Biochemist: The target is the MSP domain of yeast SCS2, a vesicle-associated membrane protein-associated protein: AVEISPDVLVYKSPLTEQSTEYASISNNSDQTIAFKVKTTAPKFYCVRPNAAVVAPGETIQVQVIFLGLTEEPAADFKCRDKFLVITLPSPYDLNGKAVADVWSDLEAEFKQQAISKKIKVKYL

The starting binder is an antibody Fv: VH: EVTLKESGPALVKPTQTLTLTCTFSGFKSSLAGFVVGWIRQPPGKALEWLANINFEDKKDYNPSLKNRLTISKDTSKNQVVLTMTNMDPVDTATYYCARLDHLGFLVWGQGTMVTVSS VL: DIQMTQSPSSLSASVGDRVTITCLASEDIDYNVAWYQQKPGKAPKLLIYAASFLKSGVPSRFSGSGSGTDYTLTISSLQPEDFATYYCQQSYNDYETFGGGTKVEIK

Predicted complex (target, then binder):
């Protein structure tokens, strides 16, 4: 099975400074997978890596870098940003190509085996 | 604390290329944590967004103008540069740069008036 | 593309009046609305973010509300300094879309 964590990325004050949180993708299957990270707010985060392969039995950490706000938001402000991590089987050698270059081919072939997780964002 | 200032020509002839520079000061690091946008306003008319650029060089353009616009940054000079090709008298406007985050465009430059005339 | 239809385009009001300005998005923008005030010769100034939250330093007579496609800016008791043009703006997608503006004039 492929496991994706956490359910919620939590960024703490001061929200006016850049800070990094991590998502984790564990490939507990017997085949290589590819993943891609999408977000509702791509201009306000840096995601590294935003796409990659994960070998059987391996776990990869994804940096989700929050770029900071101009000022601290109201205490009851609720961040509505979401991330979507999508995985597909990737059983073929990429031959030096990036996951982004082959994603549509993998999707066309393996869509029914896709595993995805929505990750919410919370400010503290 | 962060301030932005637009600079560029006050007068441009039709068909020429406009180059505007937005210079930043008063921040902790270069453009890190910044999305910078350009917005224009023709005299007596509404605000019109032109383009955004973030610290990872992600660029977004107003779809109706994208063939005429180029946005770039020079982090060593704390600058964002907008170029707009094939200027026409309808492009006469005040041009603003502004910092964008999830709260909106919080910090604006004072604007620079660009007149497009023969 | 998301369009923002702002109404009215202008209104006349007296000091002390309650003023309501509306903004209609062409699709659900999930509270991603900001409201700006602009005085002649000046850059716009952010008043409200995320539909309902006041930027620091903005008087409490300003409020924002709405959800989905329909959003409202309200000034509960208009003051002399509030005569200005107001704009809504969406930031839901990769683009920024401003409404057409509402000029609030003294009656």

How does it sit?

Structural biologist: Every structure and change in binding here comes from computation, not measurement. H: and L: mark the heavy and light chains, target residues have no prefix, and numbering is sequential along each chain.

CDR-H3 lies against target loops at F44, L69 to E71, and D81, while CDR-H2 reaches K43, L67 and the strand residues C46 and R48. The light chain covers F77 and forms salt bridges with K43, E71 and R80.

Biochemist: What do L:Y31H and L:K55R do together?

Structural biologist: They are predicted to be slightly helpful, giving our working design, the reference until something improves on it. In CDR-L1, histidine stays against R80 and adds a hydrogen bond. In CDR-L2, arginine keeps the E71 salt bridge and adds packing, though L:S56 loses its hydrogen bonds there. Either mutation could be responsible.

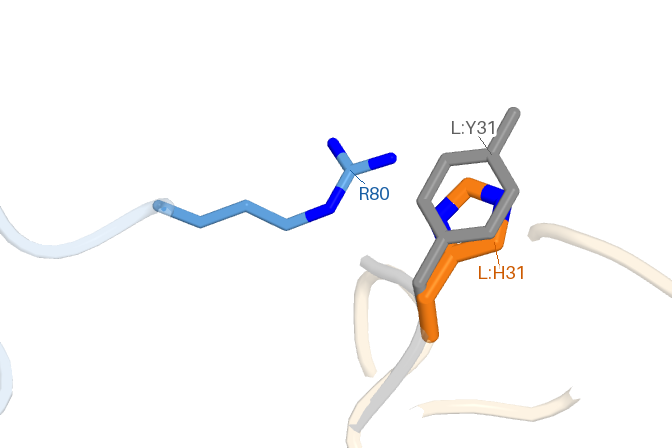
L:Y31H beside R80, with the old side chain gray, the new one orange and the target blue. These views use one predicted model apiece and draw its polar contacts as dashes; some don't hold up in repeat predictions, and the text doesn't count them.

Biochemist: How about H:A32V, H:H102W and H:V107T?

Structural biologist: That design is predicted to be very harmful and is dropped. H:H102 in CDR-H3 rests against F44 and hydrogen-bonds to D81, whereas the other two original residues only graze the target. Tryptophan may be too bulky, but the new residues cannot be placed reliably, so the cause is uncertain.

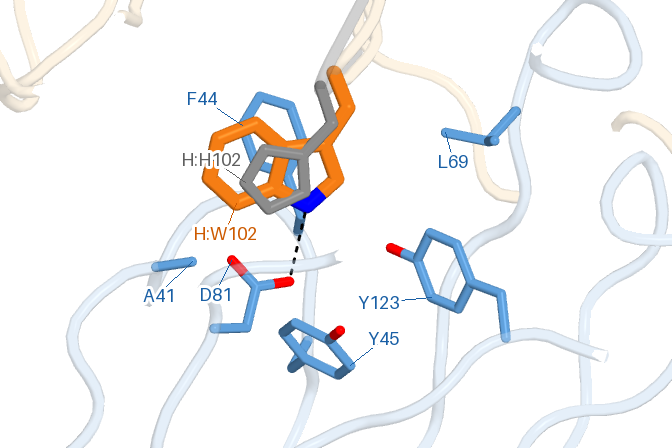
H:H102W with F44, L69 and D81.

Biochemist: And H:D101M with H:H102Y?

Structural biologist: Also very harmful, by prediction. Tyrosine keeps the D81 hydrogen bond and reaches L69 and F77, but methionine forfeits aspartate's hydrogen bonds to the side chain and backbone of T70. That loss or the larger ring could be to blame.

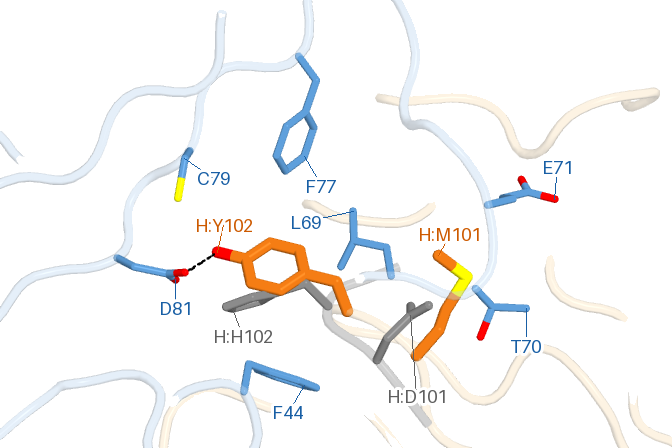
H:D101M and H:H102Y with F44, T70 and D81.

Biochemist: What does H:H102A do alone?

Structural biologist: It is predicted to be harmless, leaving the working design unchanged. Alanine still touches F44 but cannot bond to D81. That bond may be dispensable, or offset by a new salt bridge from L:D30 to K82.

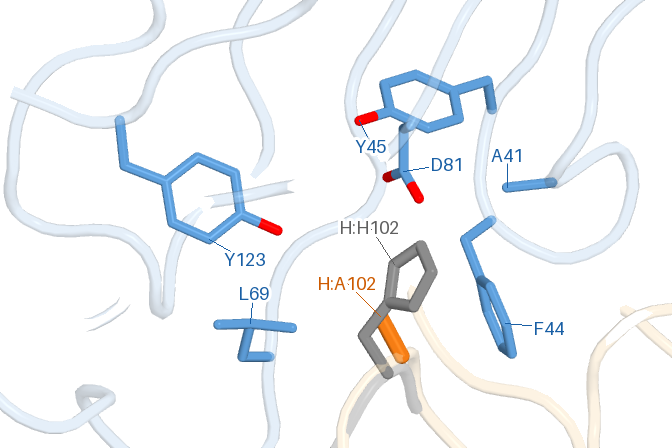
H:H102A near F44 and D81.

Biochemist: What about H:F55Q in CDR-H2?

Structural biologist: The prediction is neutral, so it is not kept. Glutamine stays against L67 and trades the ring's C46 contact for a hydrogen bond to Q18, suggesting that an aromatic is optional here.

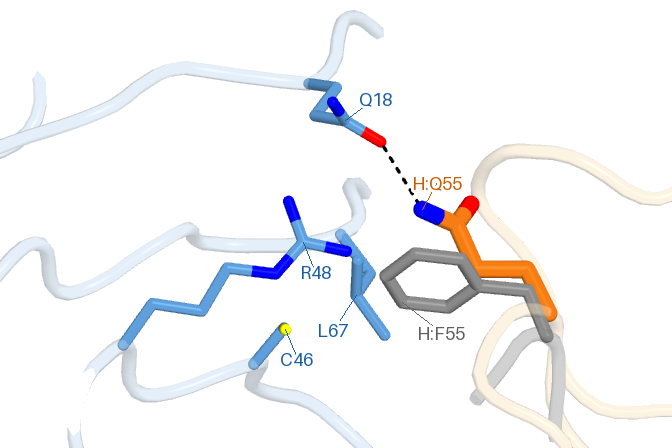
H:F55Q among Q18, C46 and L67.

Biochemist: And L:H31Q?

Structural biologist: Predicted to be harmless, and likewise left behind. Glutamine gives up histidine's hydrogen bond and most of its contact with R80, but the backbone of L:D30 now bonds to that arginine, perhaps compensating.

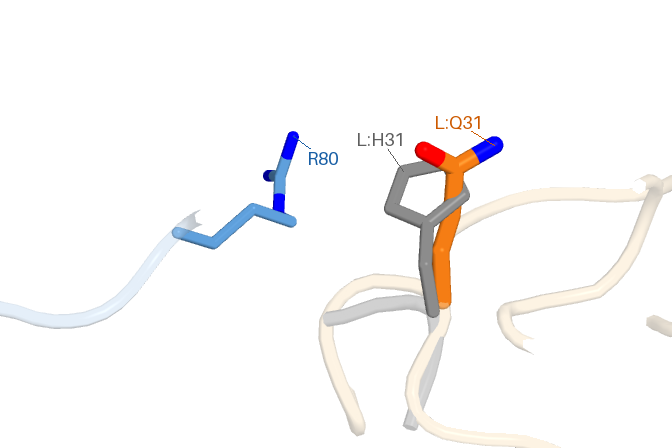
L:H31Q beside R80.

Biochemist: How does H:H102K fare?

Structural biologist: Lysine is predicted to be slightly helpful and enters the working design. It retains F44, reaches L69 and replaces the D81 hydrogen bond with a salt bridge. A flexible chain with a positive tip plausibly suits a hydrophobic patch bordered by an acid.

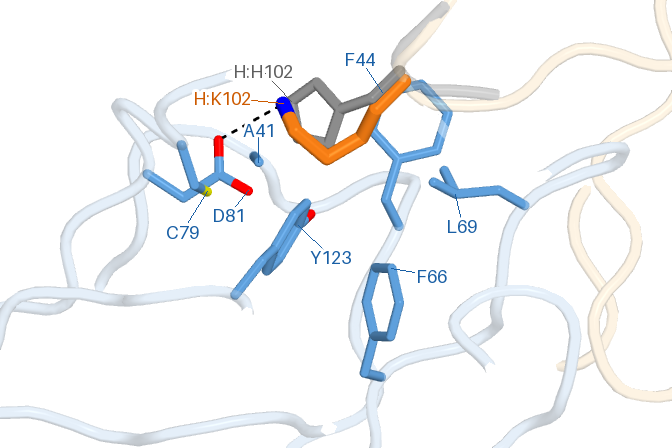
H:H102K with F44, L69 and D81.

Biochemist: What happens with H:R99N and L:E96R?

Structural biologist: Predicted binding hardly moves, and neither is adopted. In CDR-H3, asparagine adds a hydrogen bond to the existing T70 contact. The charge reversal in CDR-L3 removes the K43 salt bridge, and H:E56 loses its bridge to R48. New CDR-H1 hydrogen bonds to T16 and Q18 may help balance this.

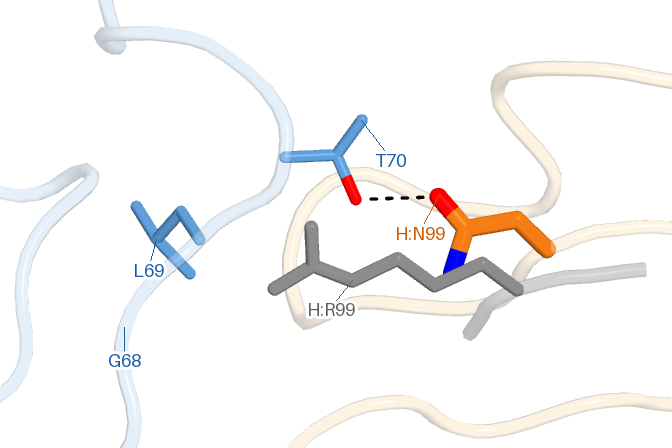
H:R99N near G68, L69 and T70.

Biochemist: And H:N54Y, H:L106K and L:S91Y?

Structural biologist: Together they are predicted to be harmless, but are not carried forward. H:Y54 lies against K43 and F44, where asparagine made little contact. However, H:K106 keeps E71 while losing T70, and L:Y91 loses serine's hydrogen bond to K43, so the effects may cancel.

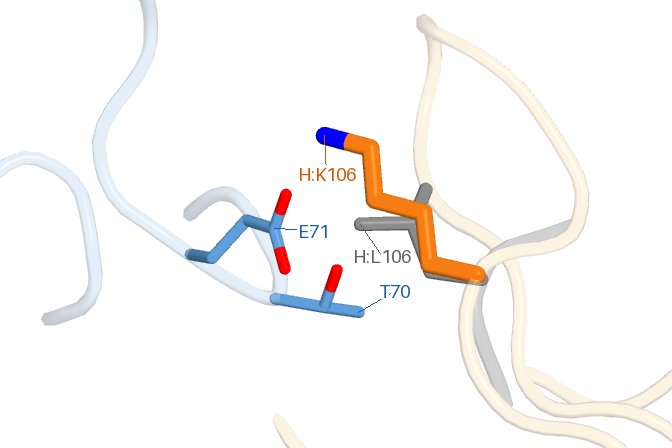
H:L106K beside T70 and E71.

Biochemist: What of L:D30W with L:R55H?

Structural biologist: This pair is predicted to be harmful. Tryptophan only brushes R80, and histidine offers E71 a hydrogen bond, where both positions had salt bridges. Lost charge pairing is a likely cause, though the mutations cannot be separated.

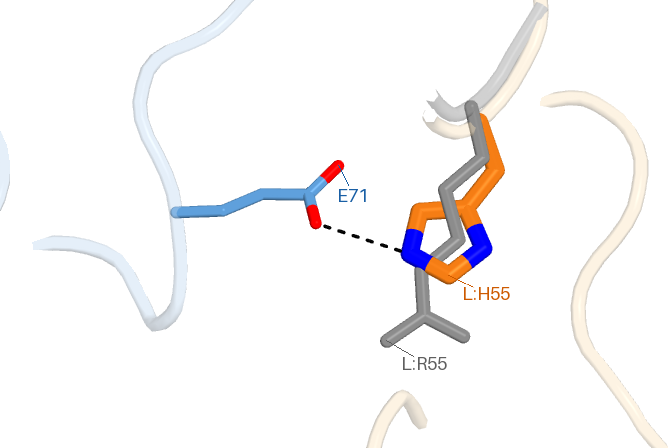
L:R55H beside E71.

Biochemist: What does L:N93S do in CDR-L3?

Structural biologist: It is kept, with a slightly helpful predicted effect. Either residue bonds to K43 through its backbone, and L:S91 now gains a backbone hydrogen bond there too. The smaller side chain may let the loop settle around the lysine.

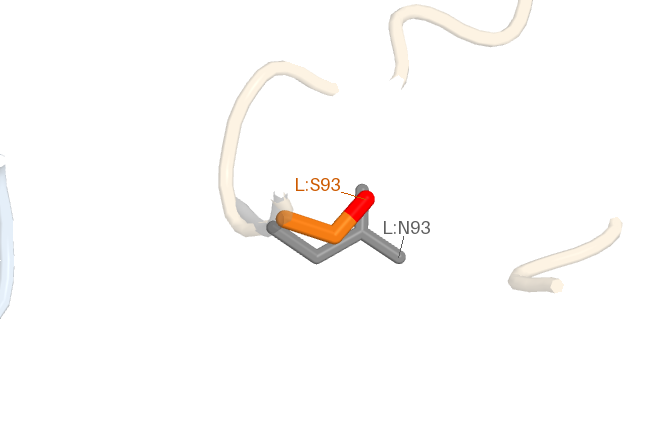
L:N93S, with no target residue near enough to draw.

Biochemist: How about H:L103R and L:R55F?

Structural biologist: They are predicted to be very harmful. Arginine in CDR-H3 keeps leucine's L69 contact and adds hydrogen bonds to the backbone of E71 and E72. Phenylalanine still touches E71 but cannot pair with its charge. Losing that bridge may outweigh the additions, although the new arginine could itself be costly.

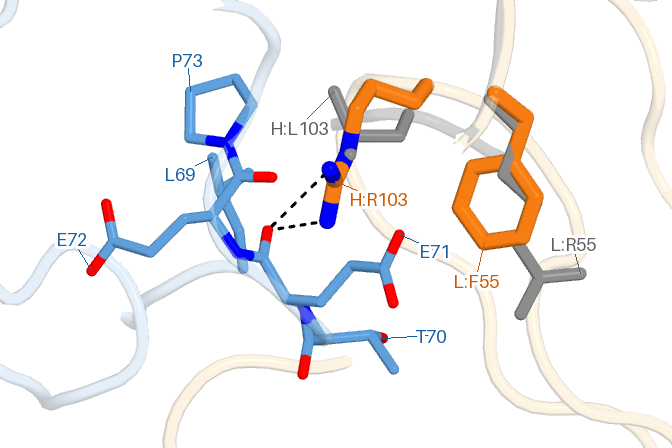
H:L103R and L:R55F along L69 to P73.

Biochemist: And H:D101H by itself?

Structural biologist: This mutation alone is predicted to be very harmful. Histidine bonds to the backbone of E71, but abandons aspartate's L69 contact and T70 hydrogen bonds, while H:F55 leaves C46 and L67. I infer that the short carboxylate anchors CDR-H3 on this loop, which also fits the methionine design.

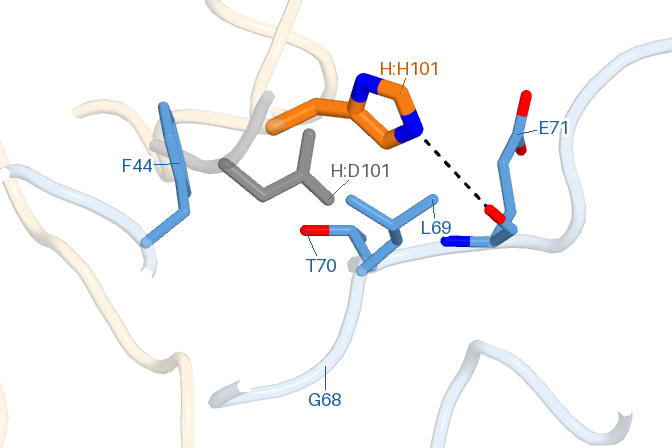
H:D101H with L69, T70 and E71.

Biochemist: What comes of H:F55P, H:K102A and L:F53Y?

Structural biologist: The combination is predicted to be helpful and becomes the working design. Proline keeps L67 but loses C46, and alanine keeps F44 but surrenders L69 and the D81 salt bridge. In CDR-L2, tyrosine preserves the ring's contacts with D76 and F77 and adds a hydrogen bond to the K78 backbone, presumably through its hydroxyl. No single mutation can claim the gain.

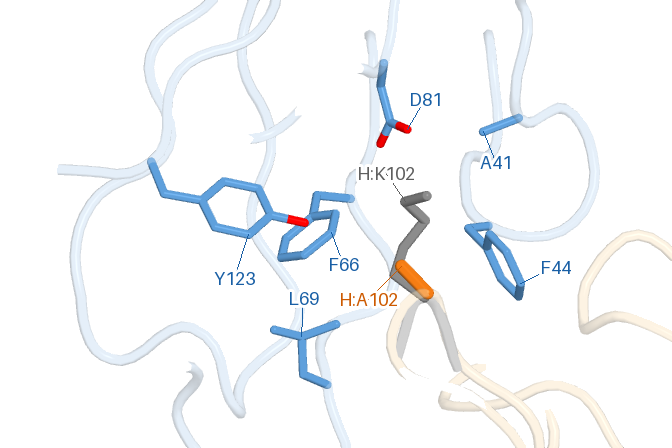
H:K102A near F44, L69 and D81.

Biochemist: And H:N52Y, H:P55M and H:A102N?

Structural biologist: Harmful, according to the prediction, so they are set aside. Tyrosine makes fuller contact with K43, and H:N102 hydrogen-bonds to D81 and Y123. Yet methionine loses proline's hold on L67, H:R99 leaves T70, and H:L103 leaves L69. The new polar bonds may not repay those losses.

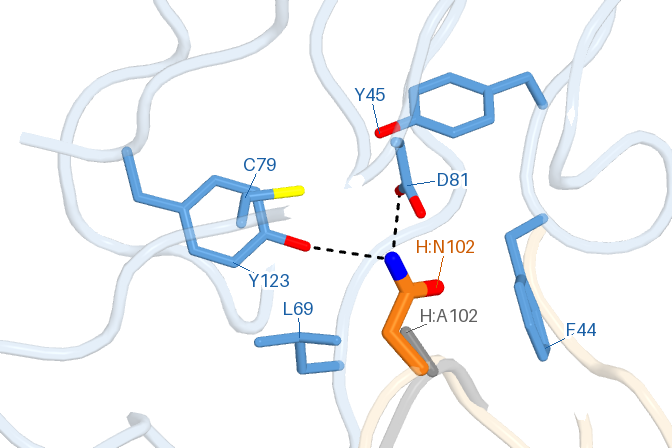
H:A102N with F44, D81 and Y123.

Biochemist: What about H:N54R in CDR-H2?

Structural biologist: Arginine is predicted to be helpful and joins the working design. It lies against K43 instead of hydrogen-bonding to its backbone, and L:S91 regains its backbone bond to K43. With other packing lost and two positive residues now adjacent, the contacts do not readily explain the gain.

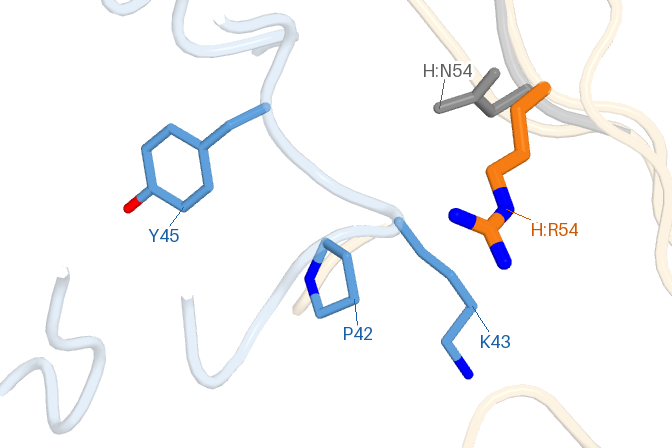
H:N54R near P42, K43 and Y45.

Biochemist: And H:L106A?

Structural biologist: It is predicted to be harmless, with no gain, so leucine stays. Alanine keeps T70 and loses E71, which H:L103 now touches, possibly making up the difference.

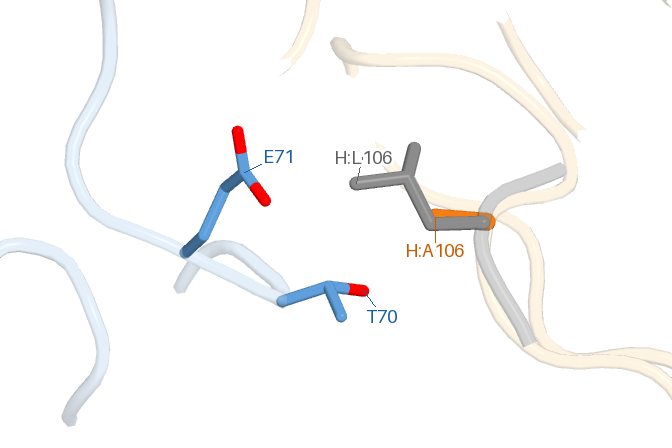
H:L106A beside T70 and E71.

Biochemist: Which design is best overall?

Structural biologist: The working design that gains H:N54R: VH: EVTLKESGPALVKPTQTLTLTCTFSGFKSSLAGFVVGWIRQPPGKALEWLANIRPEDKKDYNPSLKNRLTISKDTSKNQVVLTMTNMDPVDTATYYCARLDALGFLVWGQGTMVTVSS VL: DIQMTQSPSSLSASVGDRVTITCLASEDIDHNVAWYQQKPGKAPKLLIYAASYLRSGVPSRFSGSGSGTDYTLTISSLQPEDFATYYCQQSYSDYETFGGGTKVEIK

Relative to the start, it carries H:N54R, H:F55P, H:H102A, L:Y31H, L:F53Y, L:K55R and L:N93S. Its predicted binding is far better, and its interface is modelled with confidence.

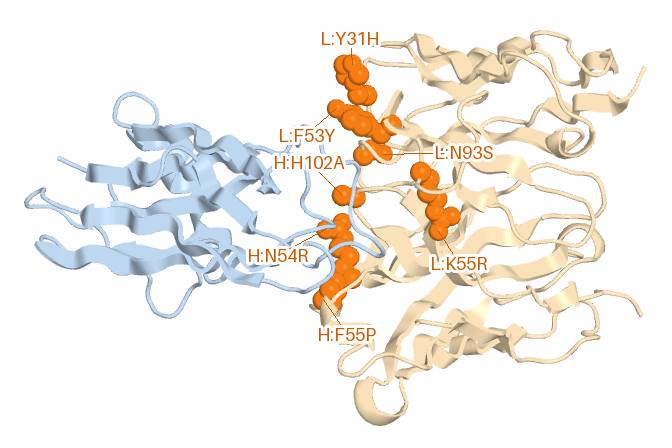
The final complex, with the target pale blue, the binder pale orange and side chains that differ from the start as orange spheres.

Biochemist: So what does this target want from a binder?

Structural biologist: The predictions most clearly favor aspartate at H:101, hydrogen-bonded to T70. They also favor a positive residue at L:55 facing E71 and perhaps an acid at L:30 facing R80, though that evidence comes from combined mutations.

Around K43, they prefer arginine at H:54 and, slightly, serine at L:93. The best design also covers F77 with L:Y49 and L:Y53, which hydrogen-bond to nearby target backbone, and meets F44 and L69 with the hydrophobic H:L100 and H:L103. There is latitude elsewhere: H:102 accepts alanine, histidine or lysine, H:55 needs no aromatic ring, and H:106 can be small.

They argue against replacing H:D101 and, less directly, against removing the charge at L:55 or putting tryptophan or tyrosine at H:102. Extra contacts alone are a poor guide, since several designs gain them while predicted binding falls.